A tryptophan sits in a loop of the target, right beside an arginine, offering an aromatic ring and a positive charge side by side. The target is a putative beta-lactamase-inhibitor-like PepSY-like domain-containing protein from Chryseobacterium, possibly just one domain of it. The binder is a 91-residue minibinder with two helices joined by a loop. All structures and binding outcomes here are computed, not measured.

Target sequence: MKNFKKITRAFTLVFLLTAGLVFAQDRAISQNQLPKTAKTFLVTYFKNISVSSAIEDREIYGVDEYKVYLSNGSKIEFDRNGNWKEVDGEHQKLPYGFIPVPIKNYVAKSFPNTHITKIEKERWSYKAKLSNGVDLEFDKNGNFKRIDD

Starting binder: QQQLSPQQQQQLQRLQQKMQQTQQQMAQLRDQFDAIEAQMDKLHDESDGDDDAQKAIEKAMERVEEYFEKEEAALLQRFMQYLRQYQRVLQ

The predicted pose of the binder on its target:
């Protein structure tokens, strides 16, 4: 259904503007327009890295998520409340401060010559991508579940 | 053409109302999903250490997600049908 939403968002925006209805399309925003929680996250963990662009992804029912692109090539997705959903450093090591300790300990013990380059927070799990290309899944408490090769 | 017949004006008003109602229904659907998600989160937390209970909750949430995705798709399709009709009147 994601491709369907993208196509209809463009058409819906045109109608809402012409008919006076409120509709939001993906729009570029400034860093100051991000939710407070997202701004705090960036200042805390990405202090020396500037924001290249920020995008507010809107659906016809409201804000869905925020996408932030950093000057070092990293991408961060936040939910509509500003809580991080995904931090993708590409091939770069992520800042460690926001990663659950059990995840860091497992990777250090089980994959000592790697580092975490991407982490996704799902409803009841985490997925981490390692520098060697291995994908790992953890439960919501950070306990290891499986390797997703 | 900027001049519309009274019948065309009435049709555009009806279509606009239907699209507004559909948009409100989609917002309502999202609120209902969020409420269920919060309840499932609470149950999942309360079931910590009970693998069978947590698996049942996770499976139930998958069914909830499927239901709301289908309902959202149907509302969006309905909205798009009204939008196409609206645009056709303006031609």
């Amino acid at each position: 259904m994601k491709n369907f939403k993208k196509i209809t968002r463009a058409f819906t925006l045109v109608f809402l503007l012409t008919a006076g209805l409120v509709f939001a399309q993906d729009r570029a925003i400034s860093q100051n327009q991000l939710p407070k929680t997202a701004k705090t996250f960036l200042v805390t963990y990405f202090k020396n890295i500037s924001v290249s662009s920020a995008i507010e992804d809107r659906e016809i029912y409201g804000v869905d998520e925020y996408k932030v692109y950093l000057s070092n090539g990293s991408k961060i997705e936040f939910d509509r409340n500003g809580n991080w959903k995904e931090v993708d450093g590409e091939h770069q090591k992520l800042p460690y401060g926001f990663i659950p300790v059990p995840i860091k300990n497992y990777v250090a013990k089980s994959f000592p010559n790697t580092h975490i380059t991407k982490i996704e927070k799902e409803r009841w799990s985490y997925k981490a991508k390692l520098s060697n290309g291995v994908d790992l899944e953890f439960d919501k408490n950070g306990n290891f579940k499986r390797i997703d090769d | 053409q900027q001049q519309l017949s009274p019948q065309q004006q009435q049709q555009l008003q009806r279509l606009q109302q239907k699209m507004q109602q559909t948009q409100q229904q989609m917002a309502q659907l999202r609120d209902q999903f969020d409420a269920i998600e919060a309840q499932m989160d609470k149950l999942h937390d309360e079931s910590d250490g009970d693998d069978d209970a947590q698996k049942a909750i996770e499976k139930a949430m998958e069914r909830v997600e499927e239901y709301f995705e289908k309902e959202e798709a149907a509302l969006l399709q309905r909205f798009m049908q009204y939008l196409r009709q609206y645009q056709r009147v303006l031609q």

Each variant is compared with its parent, the best design up to that point. Substitutions are always in the binder, and the residues they contact belong to the target.

Q: In the first helix, His44 rests against the target's Trp124 and hydrogen-bonds to Lys140, while Asp45 forms a salt bridge with that lysine. What do valine in place of His44 and glutamate in place of Asp45 do to the predicted strength of the complex?

A: They weaken it greatly, and the parent stays. No reliable binding arrangement emerges. Valine lacks histidine's ring and hydrogen bonding, which may matter, but the two substitutions cannot be judged separately.

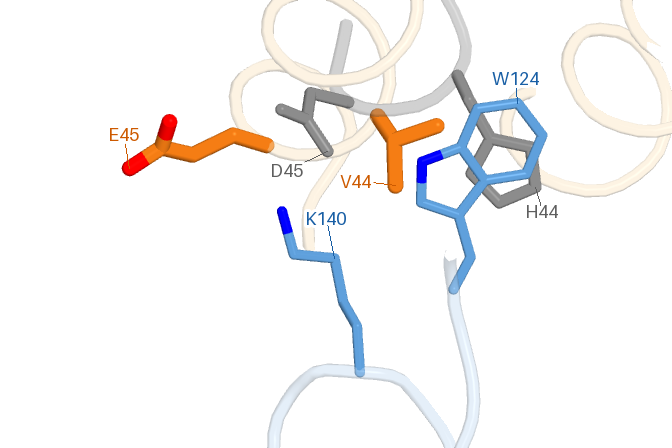
Valine in place of His44 and glutamate in place of Asp45 near Trp124 and Lys140, with old side chains gray, new ones orange and target residues blue. Throughout, dashed lines are the polar contacts of just the one model drawn; only those that persist from model to model count as bonds in the text.

Q: Consider isoleucine in place of Leu83, a second-helix residue touching the target's Phe15. Does it raise, lower or preserve predicted binding?

A: It roughly preserves it, and the parent stays. The binder shifts and isoleucine finds no lasting partner, suggesting that this contact contributes little.

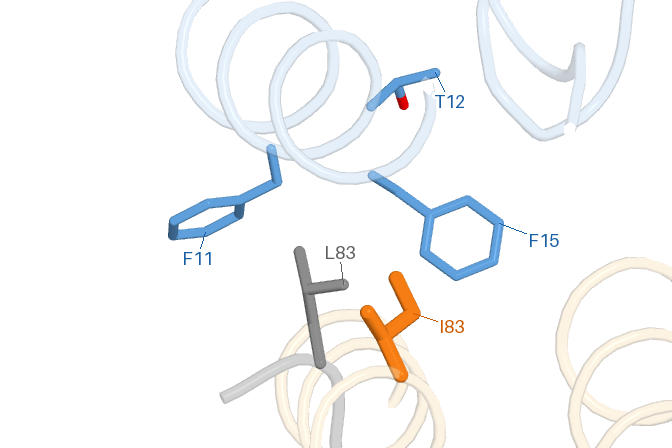
Isoleucine in place of Leu83, with the target's Phe11, Thr12 and Phe15.

Q: Met80, in the same helix, lies against the target's Phe11. Would you expect glutamine in place of Met80 to destabilise the complex?

A: No, predicted stability stays about the same, and methionine remains. The polar glutamine makes no consistent contact, so this hydrophobic contact also seems dispensable.

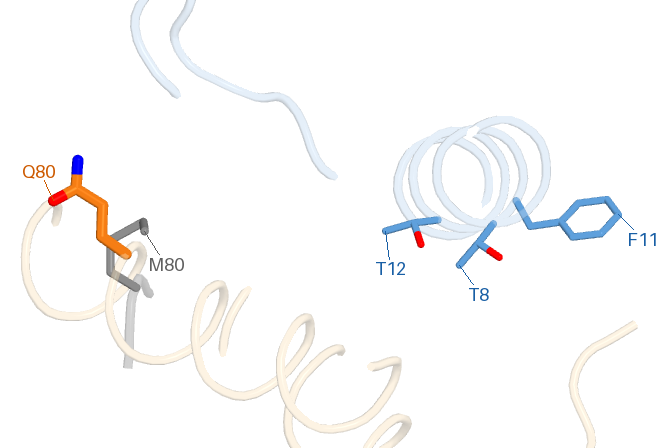
Glutamine in place of Met80, with the target's Thr8, Phe11 and Thr12.

Q: Glu65, in the second helix, forms a salt bridge with the target's Arg123. Claim: a variant with aspartate in place of Glu65 and the parent bind about equally. True or false?

A: False; the variant is predicted to bind better and becomes the parent. The bridge persists while the binder repositions. A shorter acid may hold the arginine with less flexibility or allow a better overall fit.

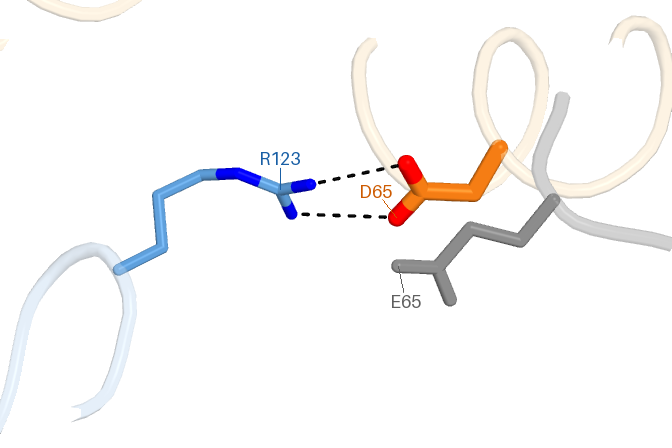
Aspartate in place of Glu65, with the target's Arg123.

Q: Asp31, in the first helix, only grazes the target's Arg80, and Asp65 pairs with Arg123. What do glutamate in place of Asp31 and asparagine in place of Asp65 do to the modelled complex?

A: They weaken it sharply and are dropped. The binder has no dependable placement. Asparagine keeps aspartate's shape without its charge, so a lost salt bridge is a plausible cause, though Glu31 may contribute.

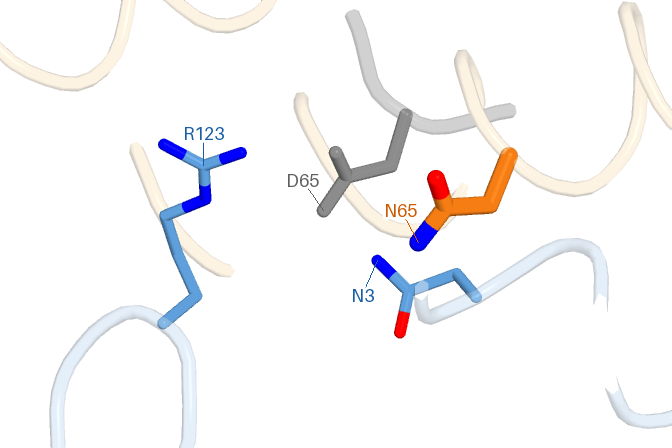
Asparagine in place of Asp65, with the target's Asn3 and Arg123.

Q: Consider valine in place of Ile57, which meets the target's Trp124 from the second helix. Does it raise, lower or preserve computed binding?

A: It preserves it, more or less, and the parent stays. Valine still reaches the ring, and the binder's Asp48 gains a salt bridge with Lys140. Either branched hydrophobic side chain appears adequate.

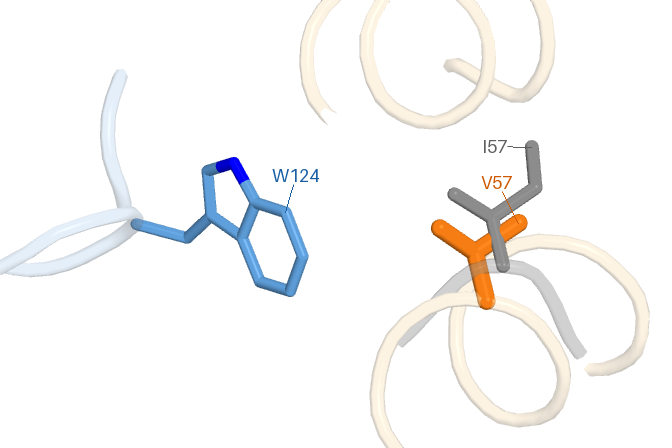
Valine in place of Ile57, with the target's Trp124.

Q: Phe79, in the second helix, nestles against the target's Phe23 and Ile60. Would you expect tyrosine in place of Phe79 to destabilise the complex?

A: Yes, the complex is predicted to be less stable, and the parent stays. The binder moves, and tyrosine keeps Ile60 but loses Phe23. The added hydroxyl may fit these hydrophobic neighbours poorly in this particular parent.

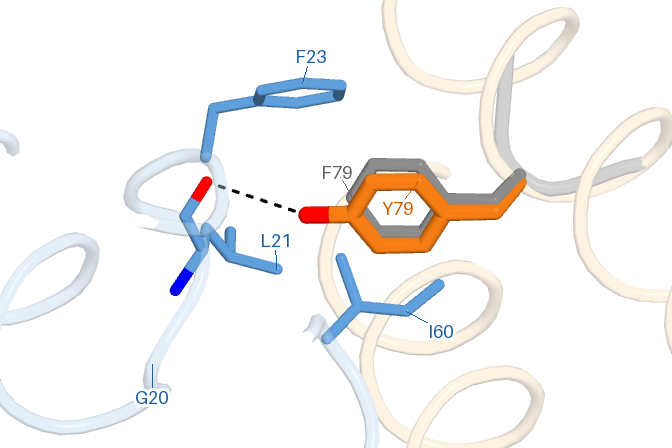
Tyrosine in place of Phe79, with the target's Leu21, Phe23 and Ile60 and the old binder overlaid on the new pose.

Q: Glu72, in the second helix, just brushes the target's Tyr61. Claim: a variant with methionine in place of Glu72 binds about as well as the parent. True or false?

A: False; predicted binding improves, and this becomes the parent. Methionine settles against Tyr61, probably because a flexible nonpolar chain suits the ring better than a carboxylate. The binder also shifts: its Asp31 gains a salt bridge with Arg80, its Gln16 leaves Phe15, and its Met26 leaves Tyr61.

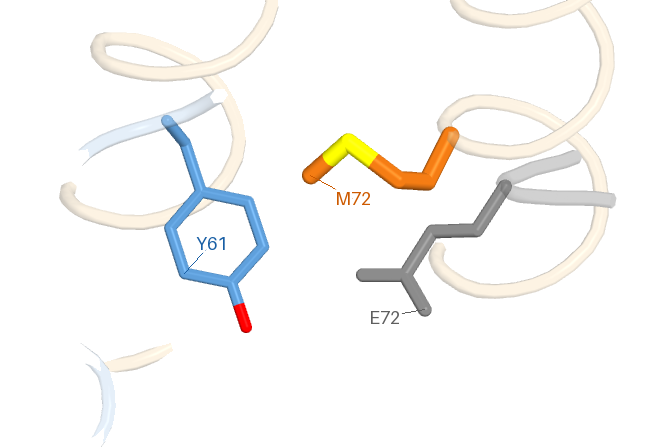
Methionine in place of Glu72, with the target's Tyr61.

Q: In this parent, His44 lies against the target's Trp124. What does glutamate in place of His44 do to the predicted strength of the complex?

A: It weakens it, so histidine stays. Glutamate still touches Trp124, and the binder's Met26 regains Tyr61. A ring probably suits the tryptophan better, which would also fit the earlier result involving valine.

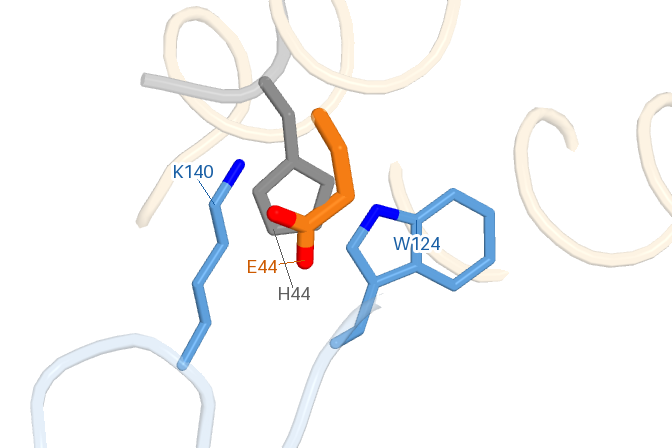
Glutamate in place of His44, with the target's Trp124 and Lys140.

Q: Consider lysine in place of Gln23, a first-helix residue that touches the target's Phe23 and Ile60 and hydrogen-bonds to the Ile60 backbone. Does it raise, lower or preserve predicted binding?

A: It lowers it, and the parent stays. The binder shifts, bringing its Met26 back to Tyr61. Lysine touches Ile60 but loses Phe23 and the hydrogen bond, suggesting that glutamine's neutral amide helps anchor the helix.

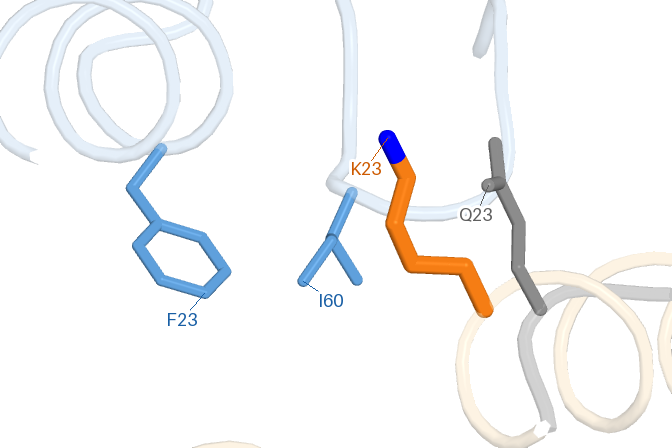
Lysine in place of Gln23, with the target's Phe23 and Ile60.

Q: Arg30, in the first helix, contacts and hydrogen-bonds to the target's Tyr61, pairs with Asp64, and lies against the like-charged Arg80. Would you expect lysine in place of Arg30 to destabilise the complex?

A: No, computed stability is about unchanged, and arginine remains. Lysine touches Tyr61 and Arg80 without the hydrogen bond or salt bridge, while the binder's Asp48 comes against Asn141. Easing the repulsion from Arg80 may offset the lost bonds.

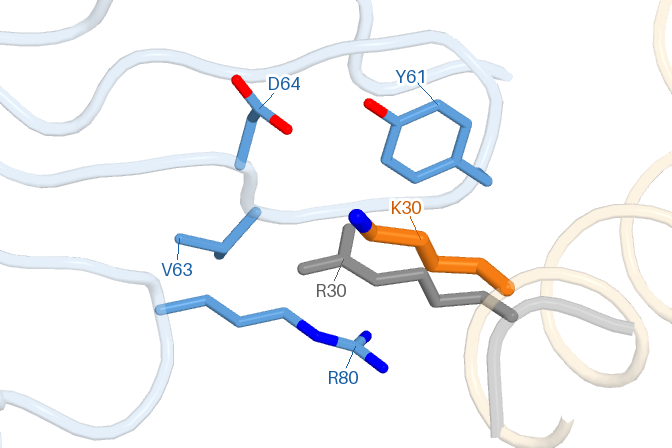
Lysine in place of Arg30, with the target's Tyr61, Asp64 and Arg80.

Q: Claim: a variant with tryptophan in place of that same Arg30, beside the target's Tyr61, Asp64 and Arg80, binds about as well as the parent. True or false?

A: False; it is predicted to bind worse and is dropped. Tryptophan touches these neighbours without bonding to them. The binder moves, its Met26 reaching Tyr61 and its Asp45 leaning on Lys140, while its Gln23 stops nestling against Ile60. Since lysine loses the same bonds harmlessly, bulk is the likelier problem.

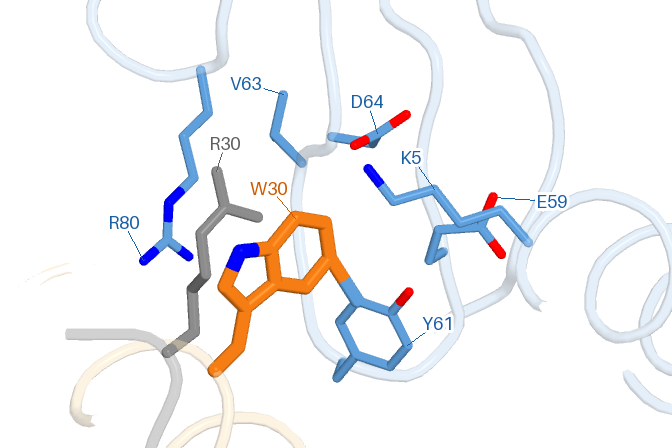
Tryptophan in place of Arg30, with the target's Tyr61, Asp64 and Arg80.

Q: Asp45 forms a salt bridge with the target's Lys140, and Asp48, in the binder's loop, hydrogen-bonds to Asn141. What do isoleucine in place of Asp45 and asparagine in place of Asp48 do to the modelled complex?

A: They strengthen it, and both are carried forward. Isoleucine lies along Lys140, and its backbone hydrogen-bonds to Asn141. Asparagine touches Asn141 and hydrogen-bonds to Asn143. Covering the lysine's hydrocarbon stem and matching amide with amide may outweigh the salt bridge, but neither substitution can take sole credit.

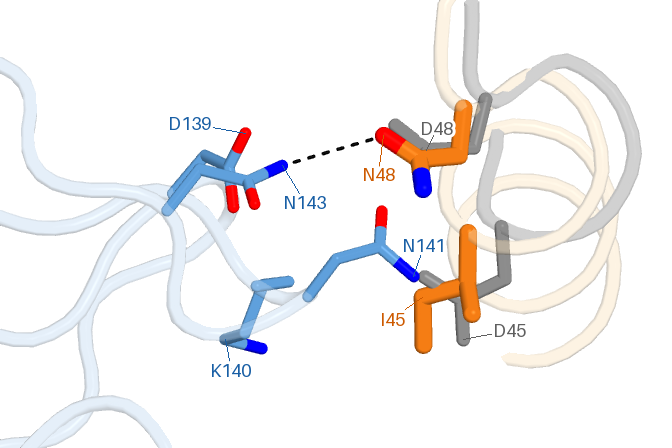
Isoleucine in place of Asp45 and asparagine in place of Asp48, with the target's Lys140, Asn141 and Asn143 and the old binder overlaid on the new pose.

Q: Asp41, in the first helix, now pairs with the target's Lys140, and Phe79 touches the target's Leu21, Phe23 and Ile60. Consider serine in place of Asp41 together with tyrosine in place of Phe79. Do they raise, lower or preserve predicted binding?

A: They raise it, and the variant becomes the parent. Serine only skims Arg123 and Trp124, and tyrosine keeps just Ile60. The binder's Ile57 regains Trp124 while its Met19 leaves Leu21. These contacts do not explain the gain. Tyrosine alone was unfavourable earlier, but the parent has since changed, so serine's role is not isolated.

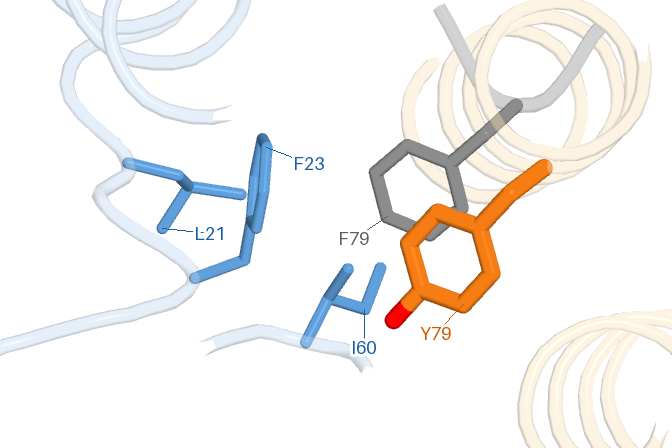
Tyrosine in place of Phe79, with the target's Leu21, Phe23 and Ile60.

Q: Met26, in the first helix, touches the target's Ile60 and Tyr61. Leu76, in the second, sits among Ile7, Thr8, Phe11 and Ile60. Would you expect tyrosine in place of Met26 and lysine in place of Leu76 to destabilise the complex?

A: Yes, the predicted loss is large, and the parent stays. Tyrosine keeps methionine's partners, but lysine retains only Ile60. The binder shifts and picks up scattered contacts, while its Arg30 and Asp31 lose their salt bridges and its Asn48 leaves Asn141. A charge in a hydrophobic patch is a likely cause, though tyrosine's bulk may share the blame.

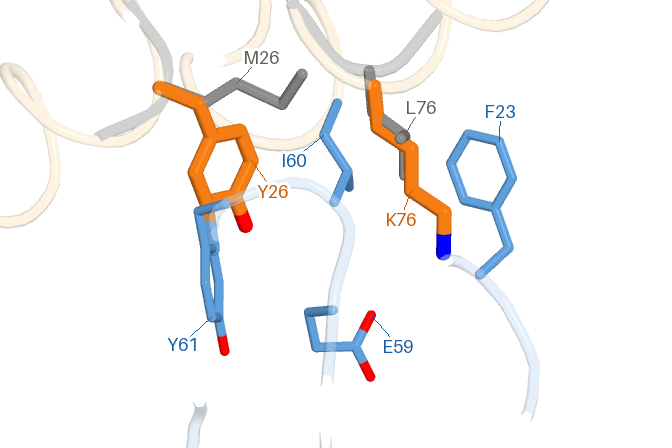
Tyrosine in place of Met26 and lysine in place of Leu76, with the target's Phe23, Ile60 and Tyr61 and the old binder overlaid on the new pose.

Q: Glu58, in the second helix, lies against the target's Trp124, and Asp65 pairs with Arg123. Claim: a variant with aspartate in place of Glu58 and glycine in place of Asp65 binds about as well as the parent. True or false?

A: False; it is predicted to bind far worse and is dropped. Asp58 hydrogen-bonds to Trp124, but glycine loses Arg123 and hardly reaches Asn3. The binder's Arg30 gains a bond to the Asp64 backbone, while its Met26 leaves Tyr61 and its Ile45 and Asn48 lose contacts with Asn141. Removing the acid at 65 again accompanies a large loss, though again not in isolation, and glycine may also loosen the helix.

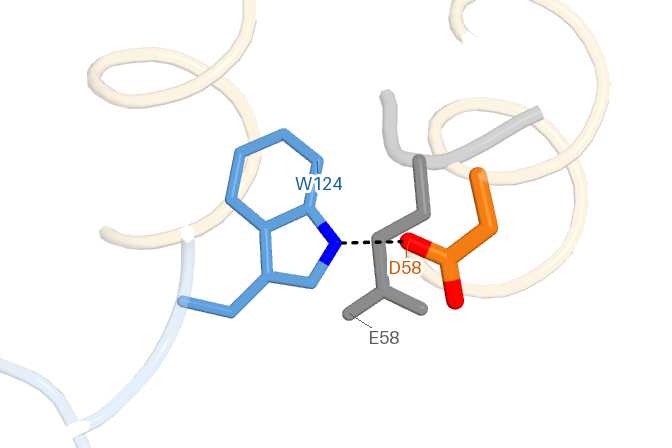
Aspartate in place of Glu58, with the target's Trp124.

Q: Arg30 now touches the target's Met1, Tyr61 and Arg80 and pairs with Asp64, while Glu58 rests on Trp124. What do asparagine in place of Arg30 and arginine in place of Glu58 do to the predicted strength of the complex?

A: Nothing notable, so the parent stays. Asparagine keeps Tyr61 and hydrogen-bonds to Lys2, which the binder's Phe33 and Asp34 also engage. Arg58 still touches Trp124, hinting that a long side chain of either charge can serve there, although opposing effects could cancel.

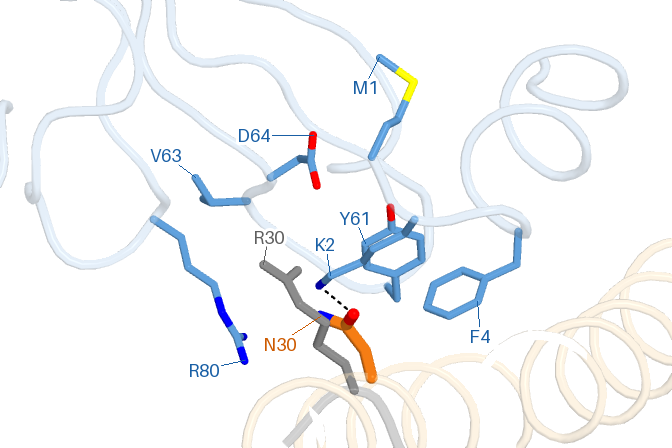
Asparagine in place of Arg30, with the target's Lys2, Tyr61, Asp64 and Arg80.

Q: Gln23 hydrogen-bonds to the backbone of the target's Ile60, and Met61, in the second helix, lies against Arg123 and Trp124. Consider leucine in place of Gln23 with glutamate in place of Met61. Do they raise, lower or preserve predicted binding?

A: They lower it greatly, and the parent stays. Leucine touches Ile60 but, like lysine earlier, lacks the hydrogen bond. Glutamate keeps methionine's partners and even adds a salt bridge with Arg123. The missing bond, a charge against the tryptophan, or both may be responsible.

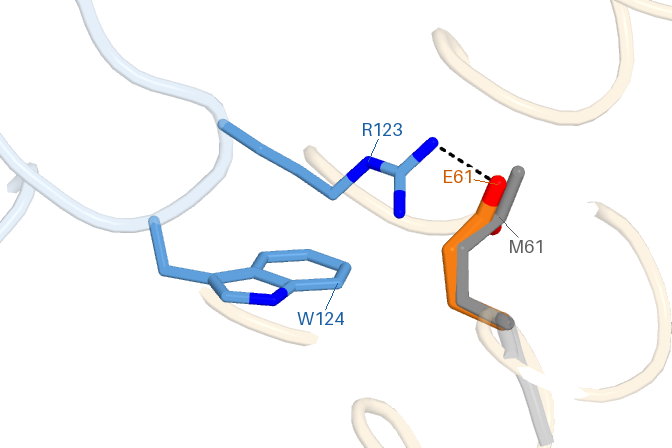
Glutamate in place of Met61, with the target's Arg123 and Trp124.

The best design overall carries Ser41, Ile45, Asn48, Asp65, Met72 and Tyr79. It is predicted to bind far better than the starting binder, with a confidently modelled interface.

Final binder: QQQLSPQQQQQLQRLQQKMQQTQQQMAQLRDQFDAIEAQMSKLHIESNGDDDAQKAIEKAMERVDEYFEKEMAALLQRYMQYLRQYQRVLQ

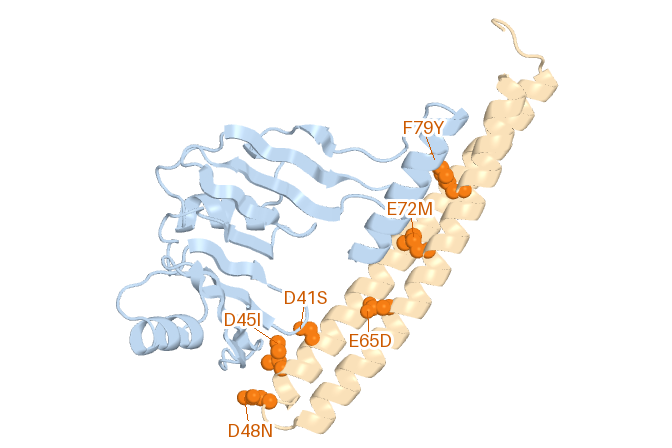
The whole final complex, with the target pale blue, the binder pale orange and side chains that differ from the start as orange spheres.

Around the target's Arg123 and Trp124, the predictions favor an acid at binder position 65, preferably aspartate, and histidine at 44. Isoleucine or valine serves at 57, and methionine is the safer choice at 61. Along the target's Lys140, Asn141 and Asn143, they favor isoleucine at 45 together with asparagine at 48.

Around the target's Ile60 and Tyr61, they favor glutamine at 23 for its backbone hydrogen bond and methionine at 72, with hydrophobic Met26 and Leu76 retained. The binder's Asp31 and Asp34 complement the target's Arg80. Positions 30, 80 and 83 allow some latitude, and tyrosine at 79 is supported only alongside serine at 41 in the later parent.

The predictions argue against glutamate at 44, lysine at 23 and tryptophan at 30. Less certainly, because the evidence comes from paired substitutions, they also argue against removing the acid at 65 or putting a charge at 61 or 76.